# Designing a nanobody against a DUF4258 protein

The target is a DUF4258 domain-containing protein, or possibly one domain of it, from an archaeon of the Nitrososphaerota. The site centres on a short helix near its C-terminus, with a neighbouring strand and loops. The binder is a 112-residue nanobody, numbered sequentially rather than by an antibody scheme. Every structure and binding outcome here is computed, not measured.

Target sequence: MPVRKIRIILTNHCKARAVERYVTTQDISKIISNPVQTIYDEERQNYKSFGKAEKPPYPEQPYLVAIHNKINTSVRVITVMWTDKGGLKIIGFNKI

Starting nanobody: EVQLVESGGGLVQAGGSLRLSCVASGITIEDHFIAWYRQPPGNERDWVATIAGDKTVYADSVKGRFTVSRDNAKNTLYLQMNSLEPEDTATYYCWDNFERIWGQGTLVTVSS

Folding the sequences together gives this model.
């Protein structure tokens, strides 16, 4: 039985970044639906989630990070970026 | 054209210190995630440290011994390496995470 359906909405900014950075809708859906870690940024009042890609467009940067709001039946993704282990630590992730 | 140029590598005795430089052009180094990586002979590149803004993070193997700093006026990143061990022998690379550009590398050899 399906347990939960997450509706993903991409802002125009996120769509532009995804095109520039070779991020597919499937890449985004995977990390929003099943992130390795999600953290809350109190200063910006948004969430950050990351996951590791199976086929990253840049081998040195296998992790995809999404900045987003609301993790319920509707998630608005504001931007996406590829990064490495150091970048994840800078962003504040600790379950690498 | 974005370029990163490392320098300061050389031969040093175990327990010694060395400071590496990474001079950047074509970017403002303060605005980017810049990292040091190293590649030991016959091995893959390993992440060493990253600086972004005022935040610096380190690999566990170098914490307490290595320090990253940045001189924004010279657009230059530094890696101060203290208490060097033979296991620190590697070619050290500067890496711009945003532009995905490597420097040419600088060789550090630590003798026992």
């Amino acid at each position: 039985m399906p347990v939960r359906k997450i509706r993903i909405i991409l802002t125009n900014h996120c769509k532009a970044r995804a095109v520039e950075r070779y991020v597919t809708t499937q890449d985004i859906s995977k990390i929003i639906s099943n992130p390795v870690q999600t953290i809350y940024d109190e200063e910006r009042q948004n969430y950050k989630s990351f996951g590791k890609a199976e086929k990253p467009p840049y081998p040195e940067q296998p992790y995809l990070v999404a900045i987003h709001n609301k993790i319920n039946t509707s998630v608005r993704v504001i931007t996406v970026m590829w990064t490495d282990k150091g970048g994840l630590k800078i962003i504040g992730f600790n379950k690498i | 054209e974005v370029q990163l140029v490392e320098s300061g590598g050389g031969l040093v005795q175990a327990g010694g210190s060395l400071r590496l430089s990474c001079v950047a052009s074509g970017i403002t180094i303060e605005d980017h995630f810049i990292a040091w990586y190293r590649q030991p002979p016959g091995n893959e590149r390993d992440w060493v440290a990253t600086i972004a803004g005022d935040k610096t993070v380190y690999a566990d193997s170098v914490k307490g011994r290595f320090t990253v700093s940045r001189d924004n006026a010279k657009n230059t990143l530094y890696l101060q390496m203290n208490s060097l061990e033979p296991e620190d022998t590697a070619t050290y690379y500067c890496w711009d995470n945003f532009e995905r550009i490597w420097g040419q590398g600088t060789l550090v050899t630590v003798s026992s």

In the starting model, nanobody F33 in CDR1, framework W47 and several CDR2 residues cover the target's helix, K85 to I90. CDR3 meets the target's loop at Y58, E60 and Q61. Each trial mutates the running best and is compared with it.

## The CDR3 edge and the helix-facing surface

Trial 1 makes F98E in CDR3, where the phenylalanine has no steady target contact. Engineered into the starting design, the mutation is predicted to tighten binding, and it is carried forward. E98 has no steady contact either, so contacts do not explain the gain. Glutamate may suit the surroundings of the target's positively charged R21.

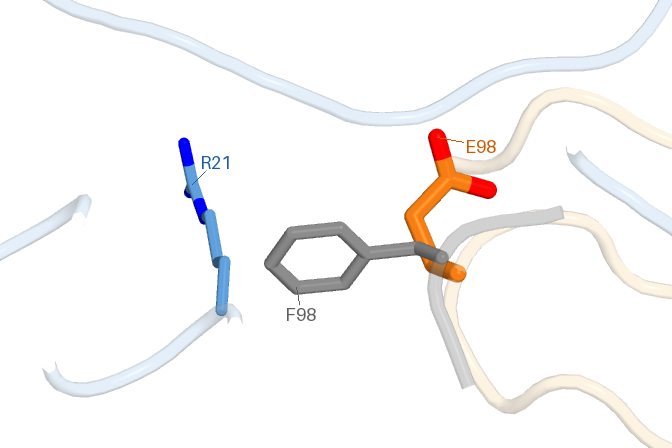
F98E near the target's R21, with the old side chain gray, the new one orange and target residues blue. Throughout, dashed lines are the polar contacts of just the one model drawn; the text goes by what most predictions agree on, which may be fewer bonds.

Trial 2 makes I51L in CDR2, at a residue that only grazes the target's I90. Following I51L, the complex shows severely impaired predicted binding. The model finds no reliable binding arrangement. So marginal a contact hardly explains this; position 51 usually points into the nanobody core and may influence the shape of CDR2.

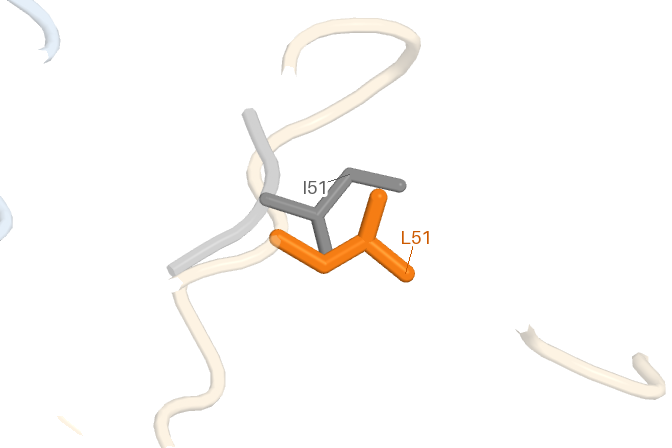
I51L, with no target residue close enough to be drawn.

Trial 3 makes F33V, replacing a ring that rests on the target's G87 and I90. With F33V installed, the nanobody is expected to prove an inferior binder. V33 keeps no steady contact, probably because it is too short to reach the helix.

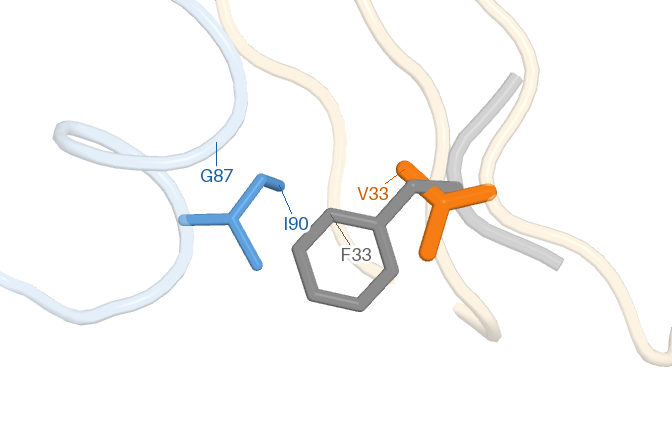
F33V with the target's G87 and I90.

## CDR2 beside the target's K89 and I90

Trial 4 makes V57Q, where the valine sits against the target's K89 and I90. Incorporating V57Q is predicted to reduce affinity sharply. No dependable pose emerges, suggesting that a long polar side chain fits poorly here.

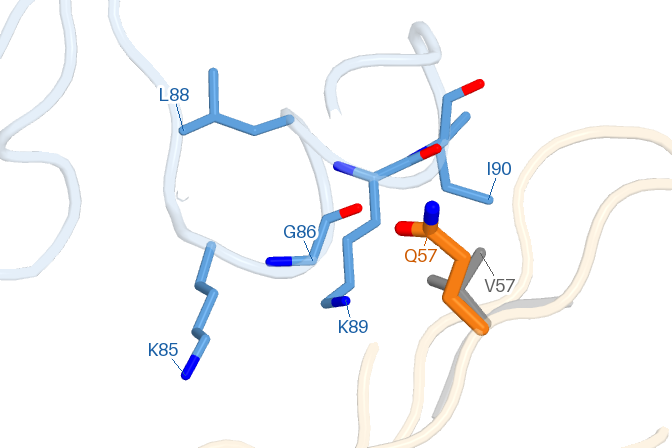
V57Q laid onto the earlier design's pose, with the target's K85, G86, L88, K89 and I90.

Trial 5 makes V57I, adding one carbon to the same contact with K89 and I90. With V57I, the modelled association seems to deteriorate badly. The nanobody again cannot be placed with confidence. Isoleucine is nonpolar like valine, so size is the likelier problem.

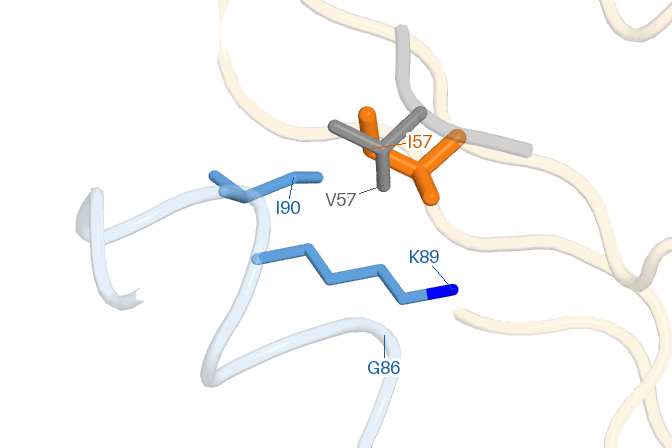
V57I with the target's G86, K89 and I90.

Trial 6 combines I51V, V57Q and R100N. Besides the CDR2 contacts with K89 and I90, this alters R100, which lies against the target's Y58 and Q61 and hydrogen-bonds to Q61. After these mutations, the binder shows a large predicted loss in affinity. Its placement is uncertain, as with V57Q alone, so the other two mutations cannot be judged.

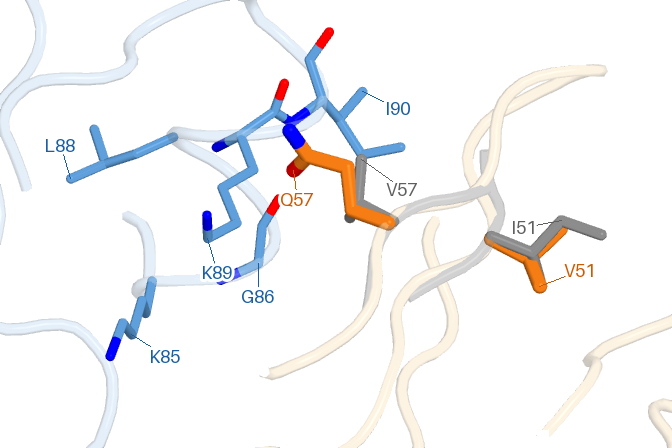
V57Q and I51V laid onto the earlier design's pose, with the target's K85, G86, L88, K89 and I90.

Trial 7 makes V57N, offering K89 and I90 a short amide in place of valine. Engineered into the running best, it greatly loosens predicted binding. There is no convincing pose. Asparagine extends further than valine and may bury polar atoms without partners.

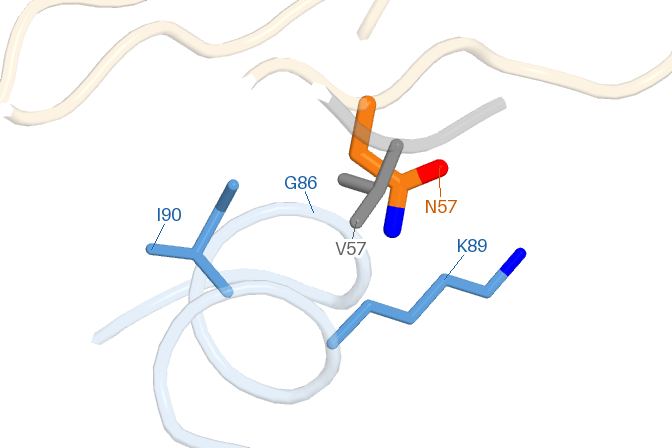
V57N with the target's G86, K89 and I90.

Trial 8 makes V57A, trimming the side chain facing K89 and I90 to a methyl group. Following V57A, the complex shows improved computed binding, and the mutation is kept. A57 touches G86 as well as K89 and I90. Nanobody F33 gains the target's I91, and Y37 gains packing and a hydrogen bond to the backbone of E60. Some contacts go, including W47 with K89, W95 with E60 and a backbone hydrogen bond from N97 to Q61. All four substitutions fit a cramped position where less bulk lets the helix settle closer.

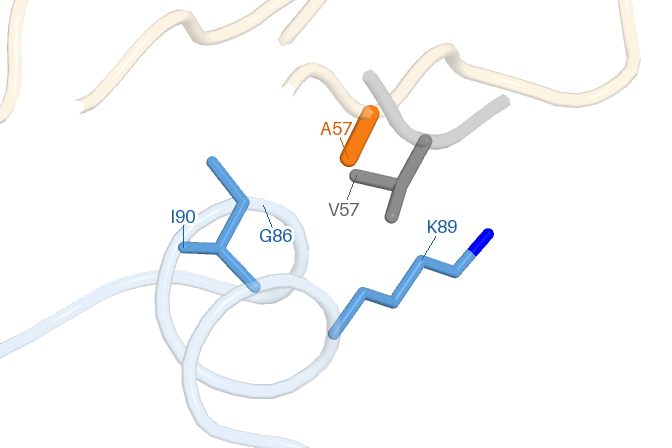
V57A with the target's G86, K89 and I90.

Trial 9 combines I51L, A52Y and G53K. Beforehand, I51 brushes the target's I90, A52 packs against it, and G53 has no steady contact. With all three installed, the nanobody is predicted to be a superior binder and becomes the running best. L51 still only brushes I90, Y52 lies against it, and K53 sits near the target's R44, a potentially repulsive pairing. Elsewhere, F33 reaches the target's M81, the E98 backbone hydrogen-bonds to R21, and R100 regains a hydrogen bond to Q61. This trial cannot apportion credit, but it shows that I51L, damaging earlier, is tolerated in this setting.

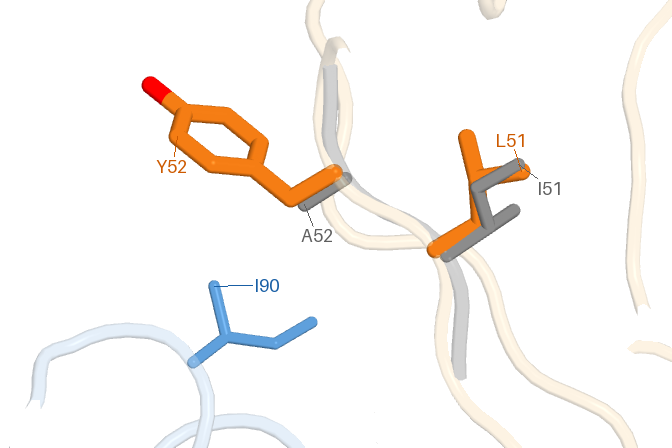
A52Y and I51L with the target's I90.

## CDR1 and the surface over G86 and G87

Trial 10 makes F33I, where the ring now touches the target's M81, G87, I90 and I91. Incorporating F33I is expected to reduce affinity greatly. Like valine, isoleucine holds no steady contact. Hydrophobicity alone seems unable to replace the reach and flat face of the ring.

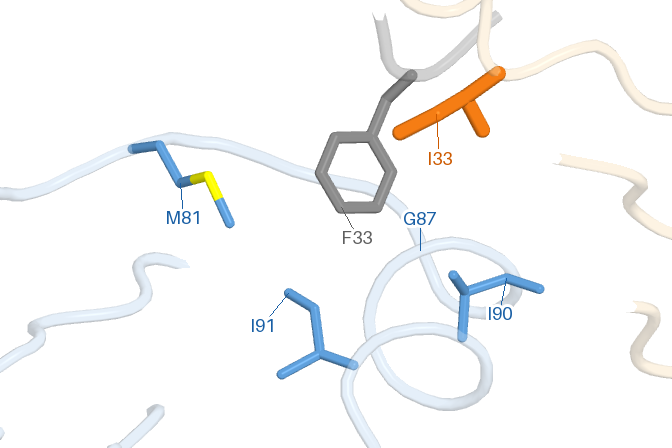
F33I with the target's M81, G87, I90 and I91.

Trial 11 makes T50L in CDR2, where threonine nestles against the target's G86 and I90. With T50L, the predicted association deteriorates markedly. No trustworthy pose is found. Glycine lets a partner approach the helix backbone closely, probably leaving too little room for leucine.

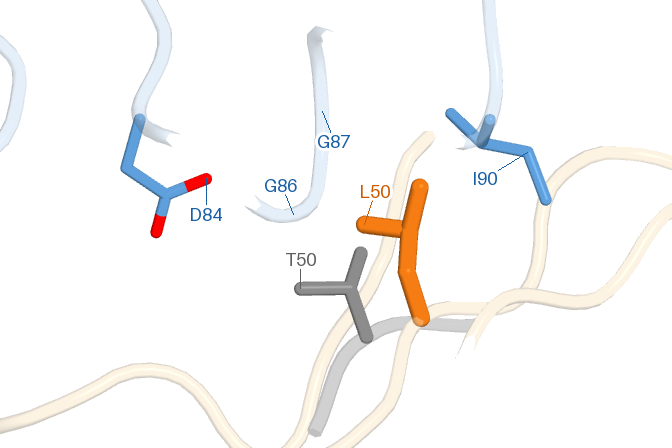
T50L with the target's D84, G86, G87 and I90.

Trial 12 makes F33W, enlarging the ring that contacts M81, G87, I90 and I91. After F33W, the binder shows a large loss in computed affinity. W33 retains only G87 and I90, and two hydrogen bonds disappear: nanobody N97 to the backbone of the target's W82, and the E98 backbone to R21. The larger ring may hold neighbouring CDR3 away from the target.

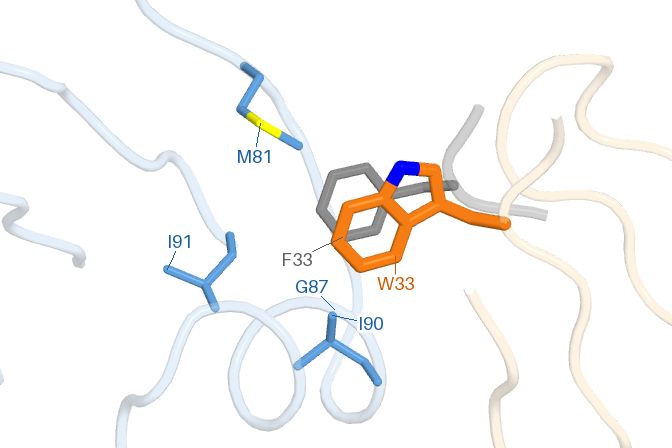
F33W with the target's M81, G87, I90 and I91.

Trial 13 combines D31L, I34L and E98F. The two CDR1 residues have no steady target contact, while the E98 backbone bonds to R21. Engineered into the running best, the set is predicted to loosen binding severely. None of the new residues contacts the target steadily, and F33 loses I91. Restoring F98 may contribute, given trial 1, but the effects are not separated.

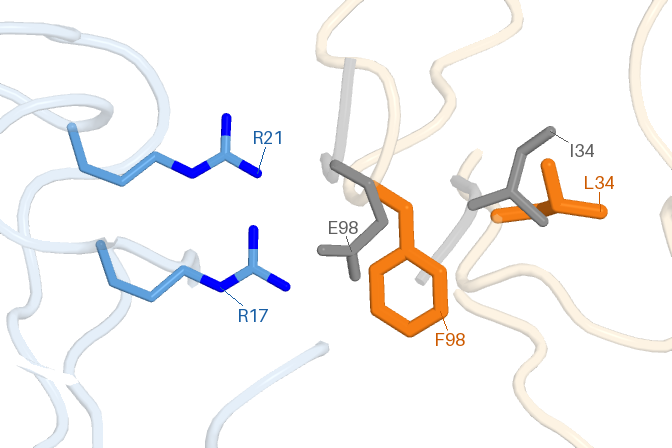
E98F and I34L with the target's R17 and R21.

## CDR2 and CDR3 along the helix and strand

Trial 14 makes Y52A, removing the ring that lies against the target's I90. Following Y52A, the complex shows impaired predicted binding. Alanine still touches I90, but F33 loses M81, Y37 loses packing with D84, and N97 loses its bond to W82. This isolates a contribution from Y52, whose bulk may steady the wider interface.

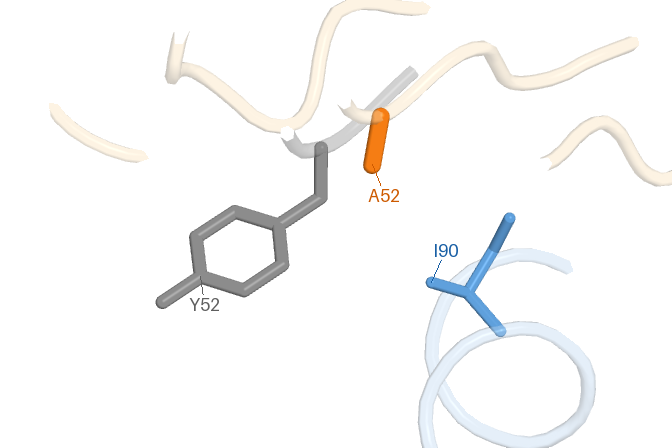
Y52A with the target's I90.

Trial 15 makes N97H in CDR3, where asparagine hydrogen-bonds to the backbone of the target's W82. With N97H installed, the nanobody is modelled as an inferior binder. Histidine keeps that bond and adds packing and a hydrogen bond with T83. However, F33 loses M81 and I91, and E98 loses R21. The ring seems to gain local contacts at its neighbours' expense.

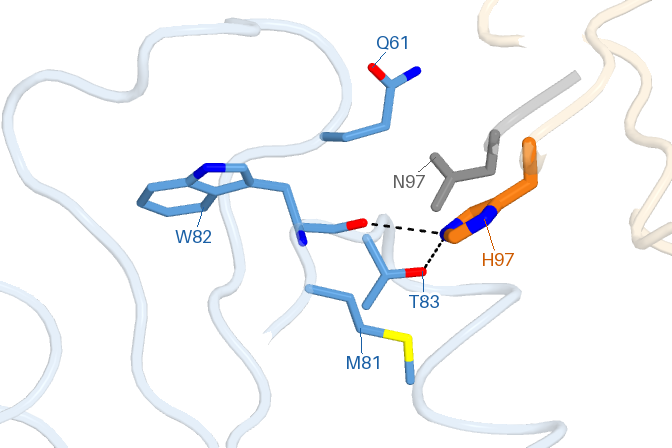
N97H with the target's Q61, M81, W82 and T83.

Trial 16 makes T50N, replacing the threonine against G86 and I90 with another polar residue. Incorporating T50N is predicted to cut affinity steeply. The model settles on no reliable arrangement, suggesting that polarity cannot substitute for threonine's compact shape.

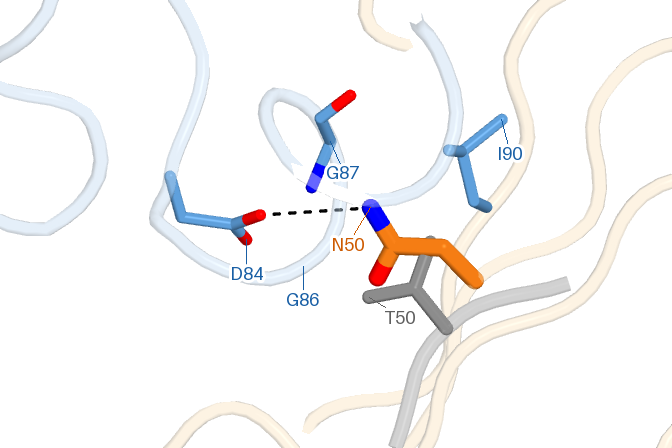
T50N with the target's D84, G86, G87 and I90.

Trial 17 makes T50I, keeping threonine's branching at the G86 and I90 contact while adding nonpolar bulk. With T50I, the computed association deteriorates heavily. The pose shifts and I50 has no steady contact. F33 loses G87, Y37 loses packing with D84, and A57 loses I90. All three replacements are larger than threonine, which points to a tight space.

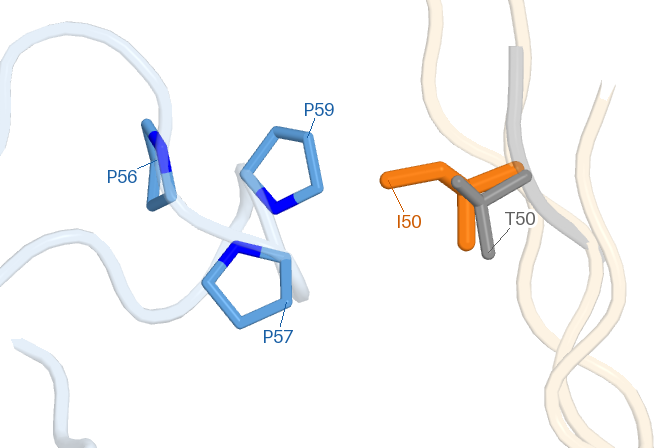
T50I, with the old binder laid onto the new pose and the target's P56, P57 and P59 drawn.

Trial 18 makes N97S, shortening the residue that bonds to the W82 backbone. After N97S, the binder shows a loss in predicted affinity. The backbone of S97 bonds to Q61 instead, and nanobody D60 gains a salt bridge with the target's K89. Meanwhile, F33 loses M81 and I91, and Y37 loses its bond to the E60 backbone. Serine appears too short, and histidine too bulky, to preserve the fit asparagine allows.

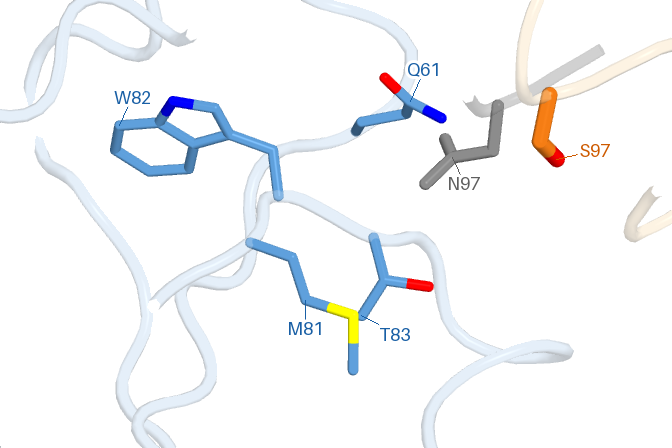
N97S with the target's Q61, M81, W82 and T83.

Trial 19 makes Y52R, exchanging the ring against I90 for a long, charged side chain. Engineered into the running best, it is predicted to leave binding about the same, and Y52 stays. R52 also lies against I90, though the bond from E98 to R21 is lost. Arginine's aliphatic stem probably supplies bulk that alanine lacks.

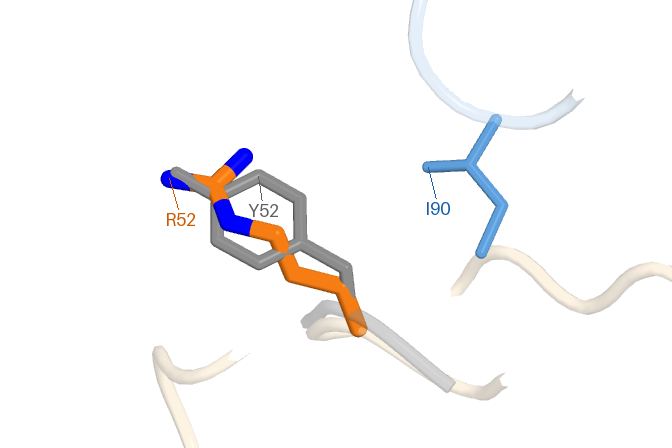
Y52R with the target's I90.

## What the target wants

The best design overall comes from trial 9 and carries I51L, A52Y, G53K, V57A and F98E. It is predicted to bind far better than the start, with a confidently modelled interface.

Final nanobody: EVQLVESGGGLVQAGGSLRLSCVASGITIEDHFIAWYRQPPGNERDWVATLYKDKTAYADSVKGRFTVSRDNAKNTLYLQMNSLEPEDTATYYCWDNEERIWGQGTLVTVSS

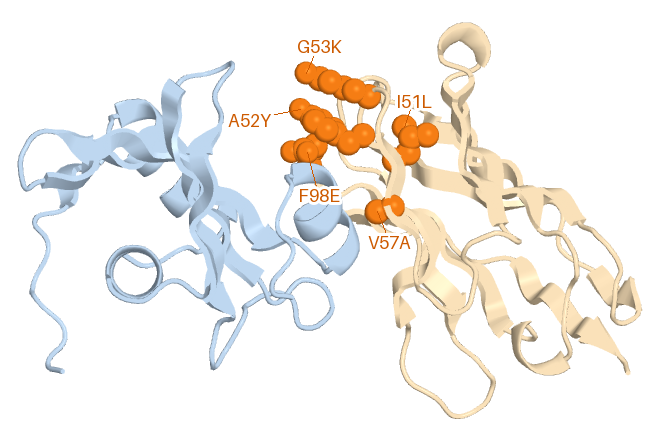
The final complex, with the target pale blue, the binder pale orange and side chains that differ from the start as orange spheres.

The predictions favor a close fit around the target's G86, G87 and I90. They favor phenylalanine at nanobody position 33, spanning M81, G87, I90 and I91, with compact threonine at 50 and small alanine at 57. Position 52 does better with a large side chain against I90, either tyrosine or arginine. In CDR3, they favor asparagine at 97, bonding to the W82 backbone, and glutamate over phenylalanine at 98, near R21. Framework Y37, R45 and W47 also meet the target, at D84, E60 and the helix respectively, but their preferences are untested.

The predictions argue against extra bulk at 50 or 57, branched aliphatic residues or tryptophan at 33, and new local contacts that cost F33 its hold on the target's hydrophobic patch.